# Nanobody mutations at the surface of a PAS domain-containing protein

The target is a PAS domain-containing protein from unclassified Rhodospirillales, possibly a single domain of it.

Target sequence: MPMLDYWNRIRGDAFAPRWEDFNIIDLPAHIRGGMVVLDYDRAKKDFRVRFWGVDLWDMFGADLTGKWISIVKDTGMMDRFRKHGVKMLETKQVQKVLHRGETSTGETETYPVLRLPISDDGVNVTKIITVRNAKQLGRRW

Starting nanobody sequence: QVQLVESGGGLVQAGGSLRLSCAASGFTGRIYLMAWYRQAPGKEREWVAAIDTLDGSTKYADSVKGRFTISRDNAKNTVYLQMNSLKPEDTAVYYCYVLAKNDYWGQGTQVTVSA

Co-folded model of the target and the binder:
């Protein structure tokens, strides 16, 4: 997994890389397109979308960059972001899951979702990166 | 029509300073970040600095930390690169980059730092 290899390279021996060392513009466009970066705010106990990949605009019908996930009314996807995000804060572990869901063409597919922590202080998870293959075309693997 | 226009390049002696500008126009959607890349002769293009449009946070390549400063004028959709304490190894064509719905690149501006 090129994204996991990149993440492992930049973190070295730390449990997670710093955001300072993570550069989304160096990622291939097809990875960026299905990527979400969430900031965790400890005071609010809520996540804010820092980056919402352009392929997800088509899937979700909007660019959610800058939105708090507690305010967005999509009960399915936002609930998964909240649930898995909270688990990531606790475990600090990479999550590799197979998600069964509907694609932009209405087909039901099983596809991998990768969730990776970011730690700006080396102790706490401060951001969460979710990567998925959001395009239905060309995903034959 | 999207346009990125770089300016401010030139010839400068080592230890000197330059300020690059990139004016972005024609965008109809969100700009996620603005950045500078550079390419020296015979080398691969490399990332230099970036500024996030959500909160203005910045990142720098290790080779330029403490010497270069990226900044943005939101009212003009213009990004700047203040380059101080320039070294001969900073000699390159500097490219403006904007990440929006698509990737956008400027034409480049030459920076030459003489010993």
């Amino acid at each position: 997994m090129p994204m996991l290899d990149y993440w492992n390279r930049i973190r070295g021996d730390a449990f997670a890389p710093r955001w300072e060392d993570f550069n989304i513009i160096d990622l291939p466009a097809h990875i960026r397109g299905g990527m979400v970066v969430l900031d965790y705010d400890r005071a609010k106990k809520d996540f804010r979308v820092r980056f919402w990949g352009v392929d997800l605009w088509d899937m979700f019908g909007a660019d959610l960059t800058g939105k708090w996930i507690s305010i967005v009314k999509d009960t399915g996807m936002m609930d998964r972001f909240r649930k898995h995000g909270v688990k990531m804060l606790e475990t600090k572990q990479v999550q590799k899951v197979l998600h069964r869901g509907e694609t932009s063409t209405g087909e039901t597919e099983t596809y991998p979702v990768l969730r990776l922590p970011i730690s700006d202080d080396g102790v706490n998870v401060t951001k969460i990166i979710t990567v998925r293959n959001a395009k239905q075309l060309g995903r034959r693997w | 029509q999207v346009q990125l226009v770089e300016s401010g390049g030139g010839l400068v002696q080592a230890g000197g300073s330059l300020r690059l500008s990139c004016a972005a126009s024609g965008f109809t959607g969100r700009i996620y970040l603005m950045a500078w890349y550079r390419q020296a002769p015979g080398k691969e293009r490399e990332w230099v600095a970036a500024i996030d449009t959500l909160d203005g946070s910045t990142k720098y390549a290790d080779s330029v930390k403490g010497r270069f400063t990226i900044s943005r004028d939101n009212a003009k959709n213009t990004v700047y690169l203040q380059m101080n304490s320039l070294k001969p190894e900073d000699t390159a064509v500097y490219y403006c980059y904007v990440l929006a719905k698509n990737d956008y690149w400027g034409q480049g501006t030459q920076v030459t730092v003489s010993a």

The target site spans helices (Trp19, Glu20, Ile24 to Asp26, Arg32, Val54, Trp57, Asp58), strand residues Arg48 to Trp52, and loops (Arg18, Phe22, Asn23, Gly53, Asp63, Thr65, Gly66). Numbering is sequential along each chain, rather than by antibody convention.

All structures and binding outcomes are computed, not measured. Each candidate carries mutations in the nanobody and is compared with the reference, the best design up to that point.

## Lysine 59 to asparagine

If lysine 59 is changed to asparagine, predicted binding falls sharply. In CDR2, Lys59 hydrogen-bonds to the backbone of target Trp19 and Phe22 and rests against Trp19 and Glu20. The candidate has no reliable modelled pose, but asparagine is plausibly too short to reach both backbone groups.

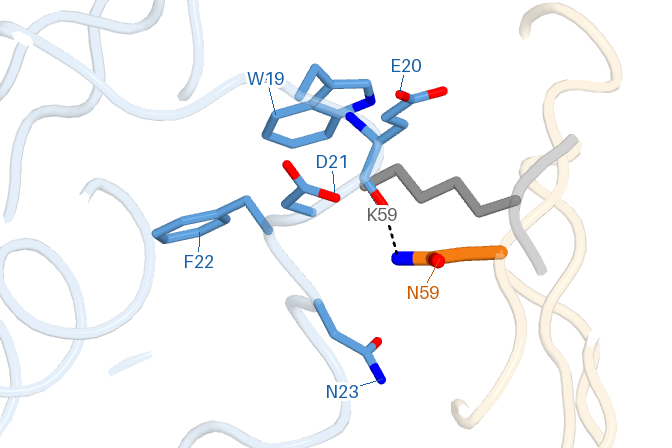
Lysine 59 to asparagine near target Trp19, Glu20 and Phe22, with the old side chain gray, the new one orange and target residues blue. Throughout, dashed lines are the polar contacts of just the one model drawn; the discussion ignores those that don't recur across predictions.

## Leucine 99 to lysine

The expected result of leucine 99 to lysine is a large loss in affinity. Leu99, in CDR3, lies against target Arg32. No dependable pose emerges, though placing a positive charge beside an arginine is a likely penalty.

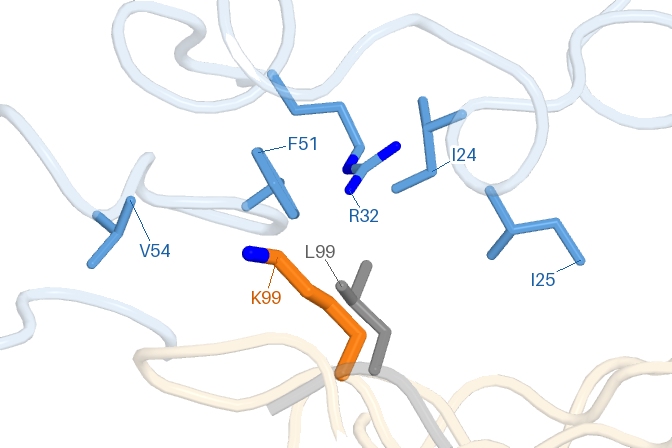
Leucine 99 to lysine near target Ile24, Ile25 and Arg32.

## Leucine 99 to tryptophan

After leucine 99 to tryptophan, the binder shows lower predicted affinity than the reference. Its placement is again uncertain. Tryptophan adds no charge, so the space beside target Arg32 may also be limited in size or shape.

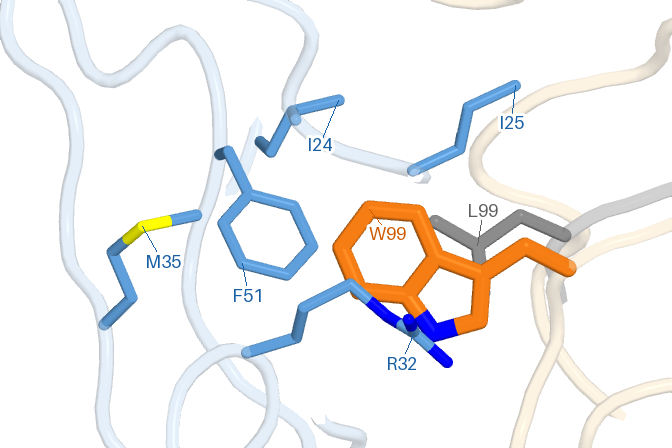
Leucine 99 to tryptophan near target Ile25, Arg32 and Phe51.

## Arginine 30 to serine

Arginine 30 to serine is predicted to be affinity-reducing. Arg30, in CDR1, forms a salt bridge with target Asp63 and touches Thr65, hydrogen-bonding to its backbone. The new complex cannot be modelled with confidence, but serine lacks the charge and reach these contacts probably require.

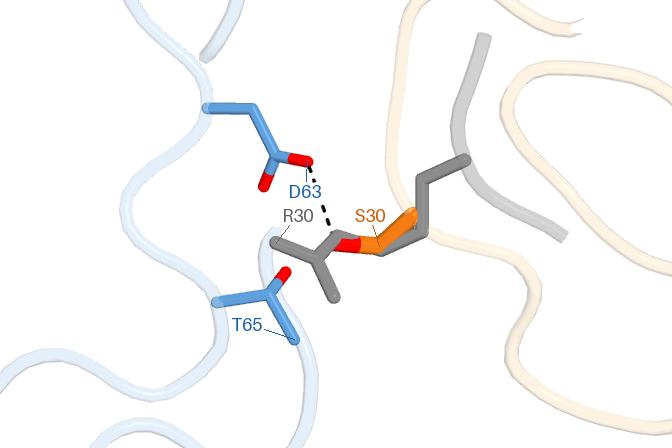
Arginine 30 to serine beside target Asp63 and Thr65.

## Lysine 101 to arginine

Predicted affinity for the lysine 101 to arginine variant goes up. Lys101, in CDR3, packs against target Trp57. Arginine keeps that contact, adds one with Val54 and forms a salt bridge with Asp58, presumably because its broad guanidinium group reaches the acid more easily. This candidate becomes the reference.

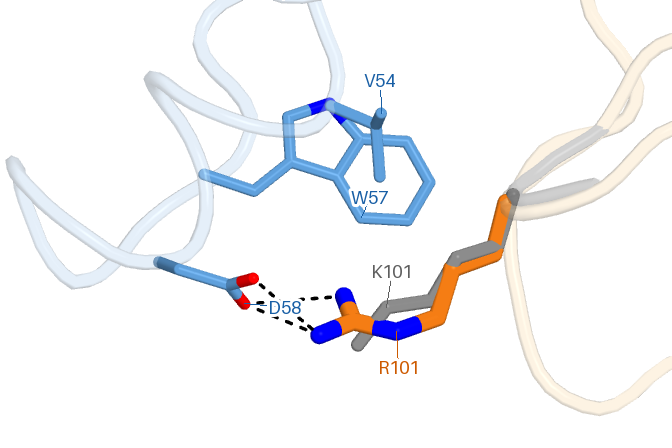
Lysine 101 to arginine with target Val54, Trp57 and Asp58.

## Aspartate 55 to leucine, tyrosine 97 to glutamate and leucine 99 to lysine

The variant combining aspartate 55 to leucine, tyrosine 97 to glutamate and leucine 99 to lysine is a far weaker predicted binder than the reference. It removes the acid paired with target Arg50 and puts charges where the binder met Ile25 and Arg32. No trustworthy pose results. Lys99 is already unfavorable alone, so the other two mutations cannot be judged.

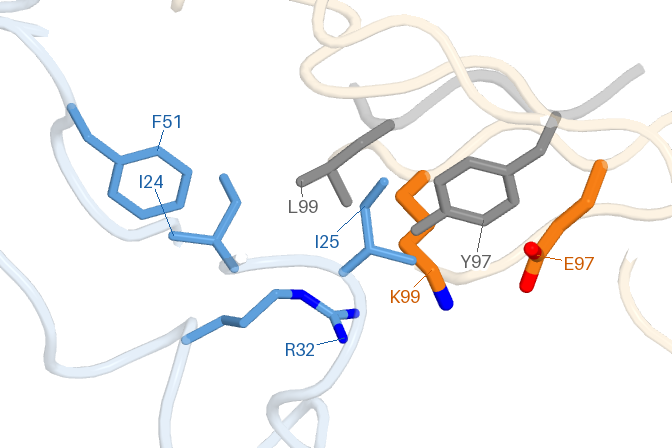
Leucine 99 to lysine and tyrosine 97 to glutamate near target Ile25 and Arg32.

## Tyrosine 97 to valine

With tyrosine 97 changed to valine, binding is expected to rise. Both side chains contact target Ile25 from CDR3, and the smaller one may let the surfaces settle together. Binder Tyr37 and Tyr32 gain hydrogen bonds to target Asp26 and Asp63, respectively. However, binder Arg101 leaves target Trp57, and binder Lys65 approaches the like-charged target Arg18. Val97 joins Arg101 in the reference.

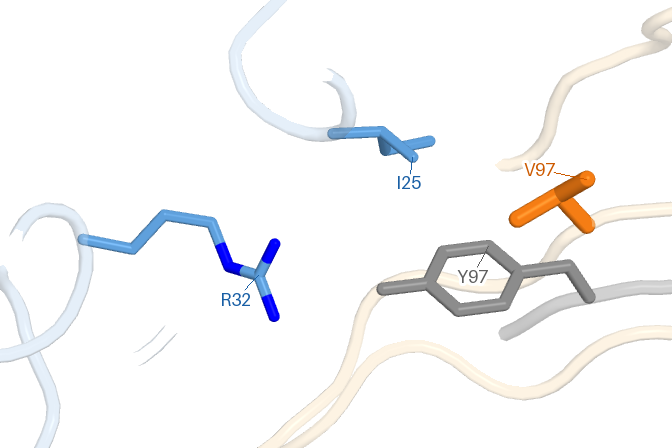
Tyrosine 97 to valine with target Ile25 and Arg32.

## Alanine 35 to glutamine

For alanine 35 to glutamine, the prediction is a large drop in affinity. Ala35, in CDR1, only grazes target Ile25. The candidate finds no convincing pose; a longer, polar side chain probably crowds the nonpolar residues gathered around that isoleucine.

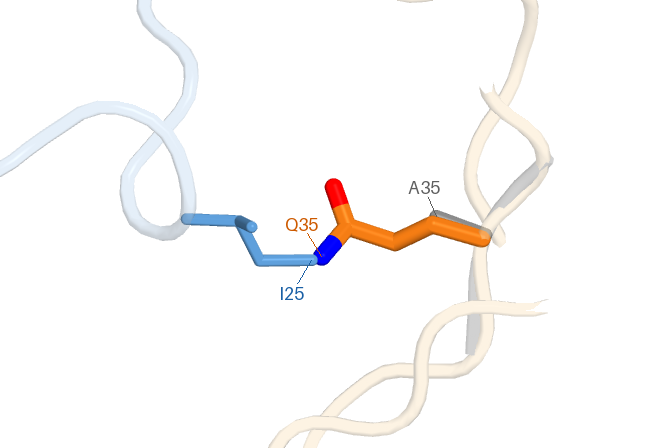
Alanine 35 to glutamine beside target Ile25, with the variant laid onto the earlier design's pose.

## Leucine 33 to phenylalanine, leucine 54 to aspartate and aspartate 103 to glutamine

After leucine 33 to phenylalanine, leucine 54 to aspartate and aspartate 103 to glutamine, computed affinity is far below the reference. Position 33, in CDR1, shifts from target Ile25 to Ile24. Position 54, in CDR2, trades packing on target Arg50 for a salt bridge with Arg48, but sits near the like-charged Asp39. Position 103, in CDR3, exchanges its salt bridge with target Arg32 for a hydrogen bond to the Ile25 backbone.

Elsewhere, binder Arg30, Tyr32 and Val97 lose their links to target Asp63, the Trp52 backbone and Ile25, respectively. These losses may outweigh added packing on target Trp57, though no single mutation can be blamed.

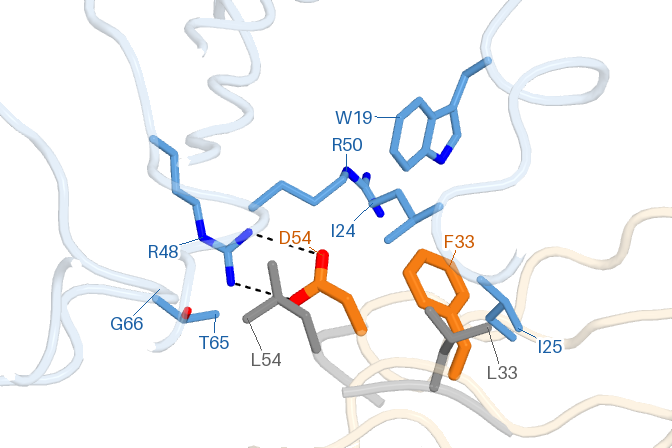
Leucine 54 to aspartate and leucine 33 to phenylalanine with target Ile24, Ile25, Arg48 and Arg50.

## Leucine 33 to isoleucine, leucine 99 to phenylalanine and asparagine 102 to arginine

The combination of leucine 33 to isoleucine, leucine 99 to phenylalanine and asparagine 102 to arginine is classed as affinity-reducing in the prediction. Ile33 adds target Ile24 to its Ile25 contact. Phe99 retains leucine's contacts with target Ile24, Ile25 and Arg32 and adds Phe51, while binder Arg101 regains target Trp57. Position 102, in CDR3, has no consistent partner before or after. These added contacts do not explain the loss.

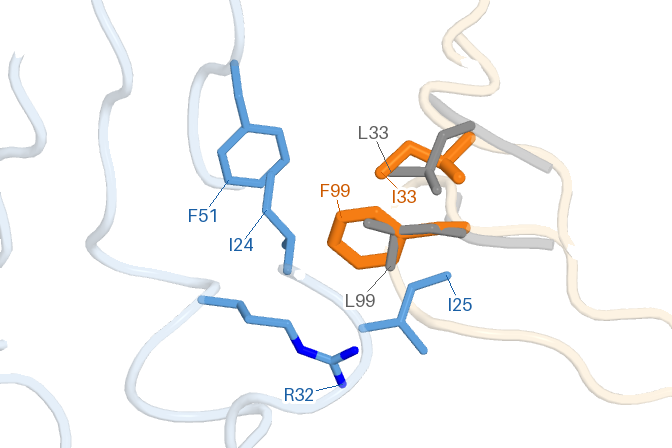
Leucine 99 to phenylalanine and leucine 33 to isoleucine with target Ile24, Ile25, Arg32 and Phe51.

## Leucine 54 to tyrosine, aspartate 55 to phenylalanine and serine 57 to aspartate

Predicted affinity increases with leucine 54 to tyrosine, aspartate 55 to phenylalanine and serine 57 to aspartate, all in CDR2. Position 54 moves from target Arg50 to Thr65 and Gly66. Phe55 gives up a salt bridge with target Arg50 and lies against Arg48 and Arg50. Asp57 forms a salt bridge with Arg50, which serine scarcely reached.

Binder Asp52 also loses its bridge to target Arg50. Binder Tyr32 exchanges contacts with target Asp63 and Thr65 for packing on Trp52, and binder Arg30 gains target Trp57. The benefit plausibly comes from adding aromatic surface while keeping an acid at Arg50, but the contributions are not separable. All three mutations enter the reference.

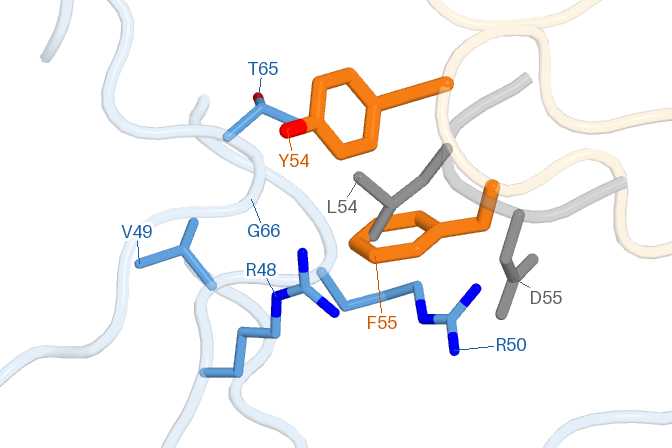
Leucine 54 to tyrosine and aspartate 55 to phenylalanine with target Arg48, Arg50, Thr65 and Gly66.

## Leucine 33 to aspartate

The leucine 33 to aspartate variant is modelled as a weaker binder than the reference. Leucine packs against target Ile25, whereas aspartate makes only marginal contact, and binder Tyr32 stops packing on target Trp52. A short, charged side chain is probably a poor partner for this hydrophobic surface.

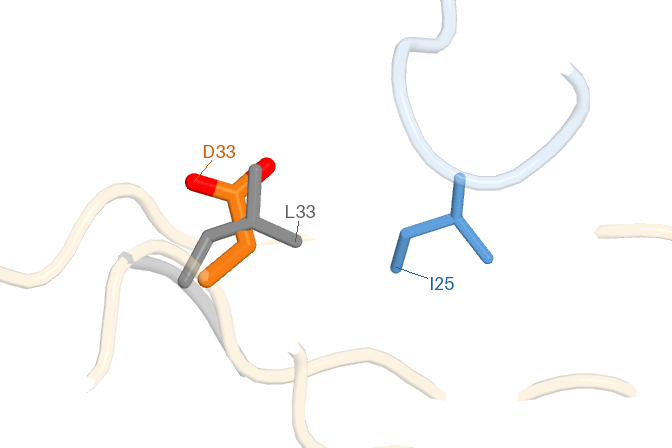
Leucine 33 to aspartate beside target Ile25.

## Arginine 30 to tyrosine, tyrosine 54 to tryptophan and leucine 99 to tyrosine

If arginine 30 to tyrosine, tyrosine 54 to tryptophan and leucine 99 to tyrosine are applied together, predicted binding drops steeply. Tyr30 keeps target Trp57 but loses Thr65 and the Asp63 salt bridge. Trp54 preserves the contacts with target Thr65 and Gly66, and Tyr99 adds Phe51 to Ile25 and Arg32.

Binder Asp52 recovers its bridge to target Arg50, but binder Tyr32 loses both its packing and its hydrogen bond at target Trp52. The result agrees with earlier losses at positions 30 and 99 without isolating either.

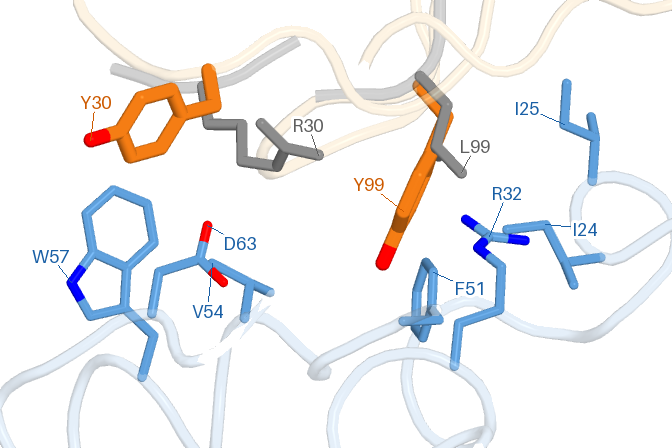
Leucine 99 to tyrosine and arginine 30 to tyrosine with target Ile25, Arg32, Phe51, Trp57 and Asp63.

## Aspartate 103 to glutamate

Aspartate 103 to glutamate probably makes no real difference to predicted affinity. The salt bridge with target Arg32 survives, although packing against it is lost, as is that of binder Tyr32 on target Trp52. Either acid appears adequate, and the reference keeps aspartate.

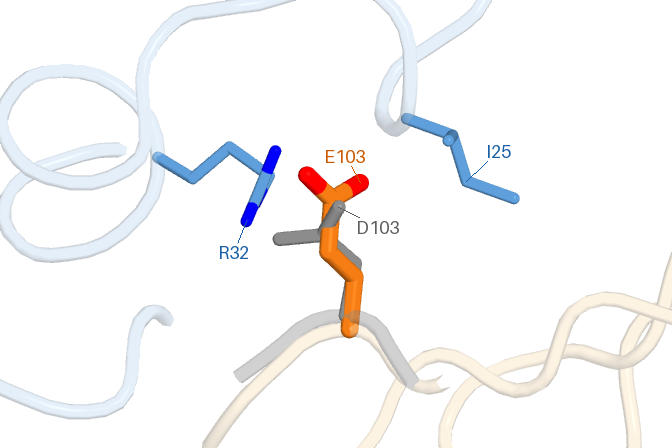
Aspartate 103 to glutamate near target Ile25 and Arg32.

## Lysine 59 to histidine

After lysine 59 to histidine, the binder shows a computed loss in affinity relative to the reference. Histidine still touches target Trp19 and Glu20, but a hydrogen bond to the Glu20 backbone replaces those to Trp19 and Phe22. Together with the asparagine result, this suggests that lysine's reach and charged tip matter.

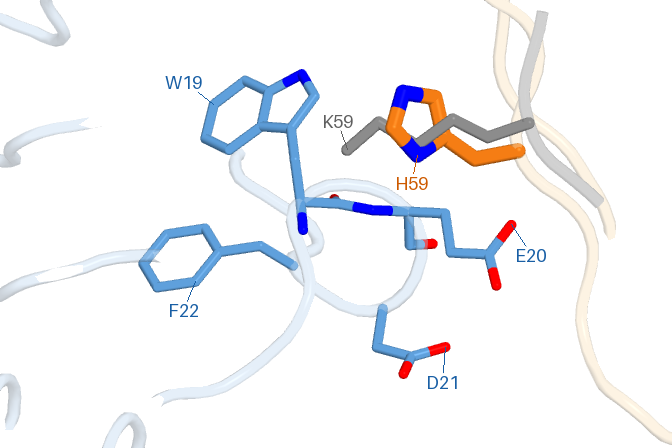
Lysine 59 to histidine with target Trp19, Glu20 and Phe22.

## Final design and target preferences

The best design carries lysine 101 to arginine, tyrosine 97 to valine, leucine 54 to tyrosine, aspartate 55 to phenylalanine and serine 57 to aspartate. Its interface is confidently modelled, and its predicted binding is far better than that of the starting nanobody.

Final sequence: QVQLVESGGGLVQAGGSLRLSCAASGFTGRIYLMAWYRQAPGKEREWVAAIDTYFGDTKYADSVKGRFTISRDNAKNTVYLQMNSLKPEDTAVYYCVVLARNDYWGQGTQVTVSA

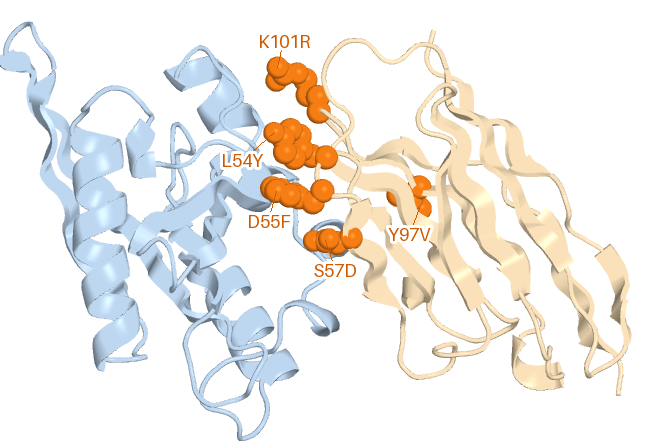
The whole final complex, with the target pale blue, the binder pale orange and side chains that differ from the start as orange spheres.

The predictions favor compact, nonpolar side chains around target Ile25: binder Leu33, Val97 and Leu99, with a small Ala35 nearby. Around this core they favor long, basic residues: binder Arg30 at target Asp63, Arg101 at Asp58, and Lys59 at the backbone of Trp19 and Phe22. Either acid at binder position 103 suits target Arg32.

In CDR2, aromatic residues at 54 and 55 and an acid at 57 are favored as a group, covering target Thr65, Gly66, Arg48 and Arg50. Binder Tyr32 at target Phe51 and Trp52, and framework Tyr37, Trp47 and Lys65, also contribute contacts, though none is tested by mutation.

The predictions argue against charge at binder positions 33 and 99, bulk at 35 and 99, and replacing Arg30 or Lys59 with shorter or neutral side chains.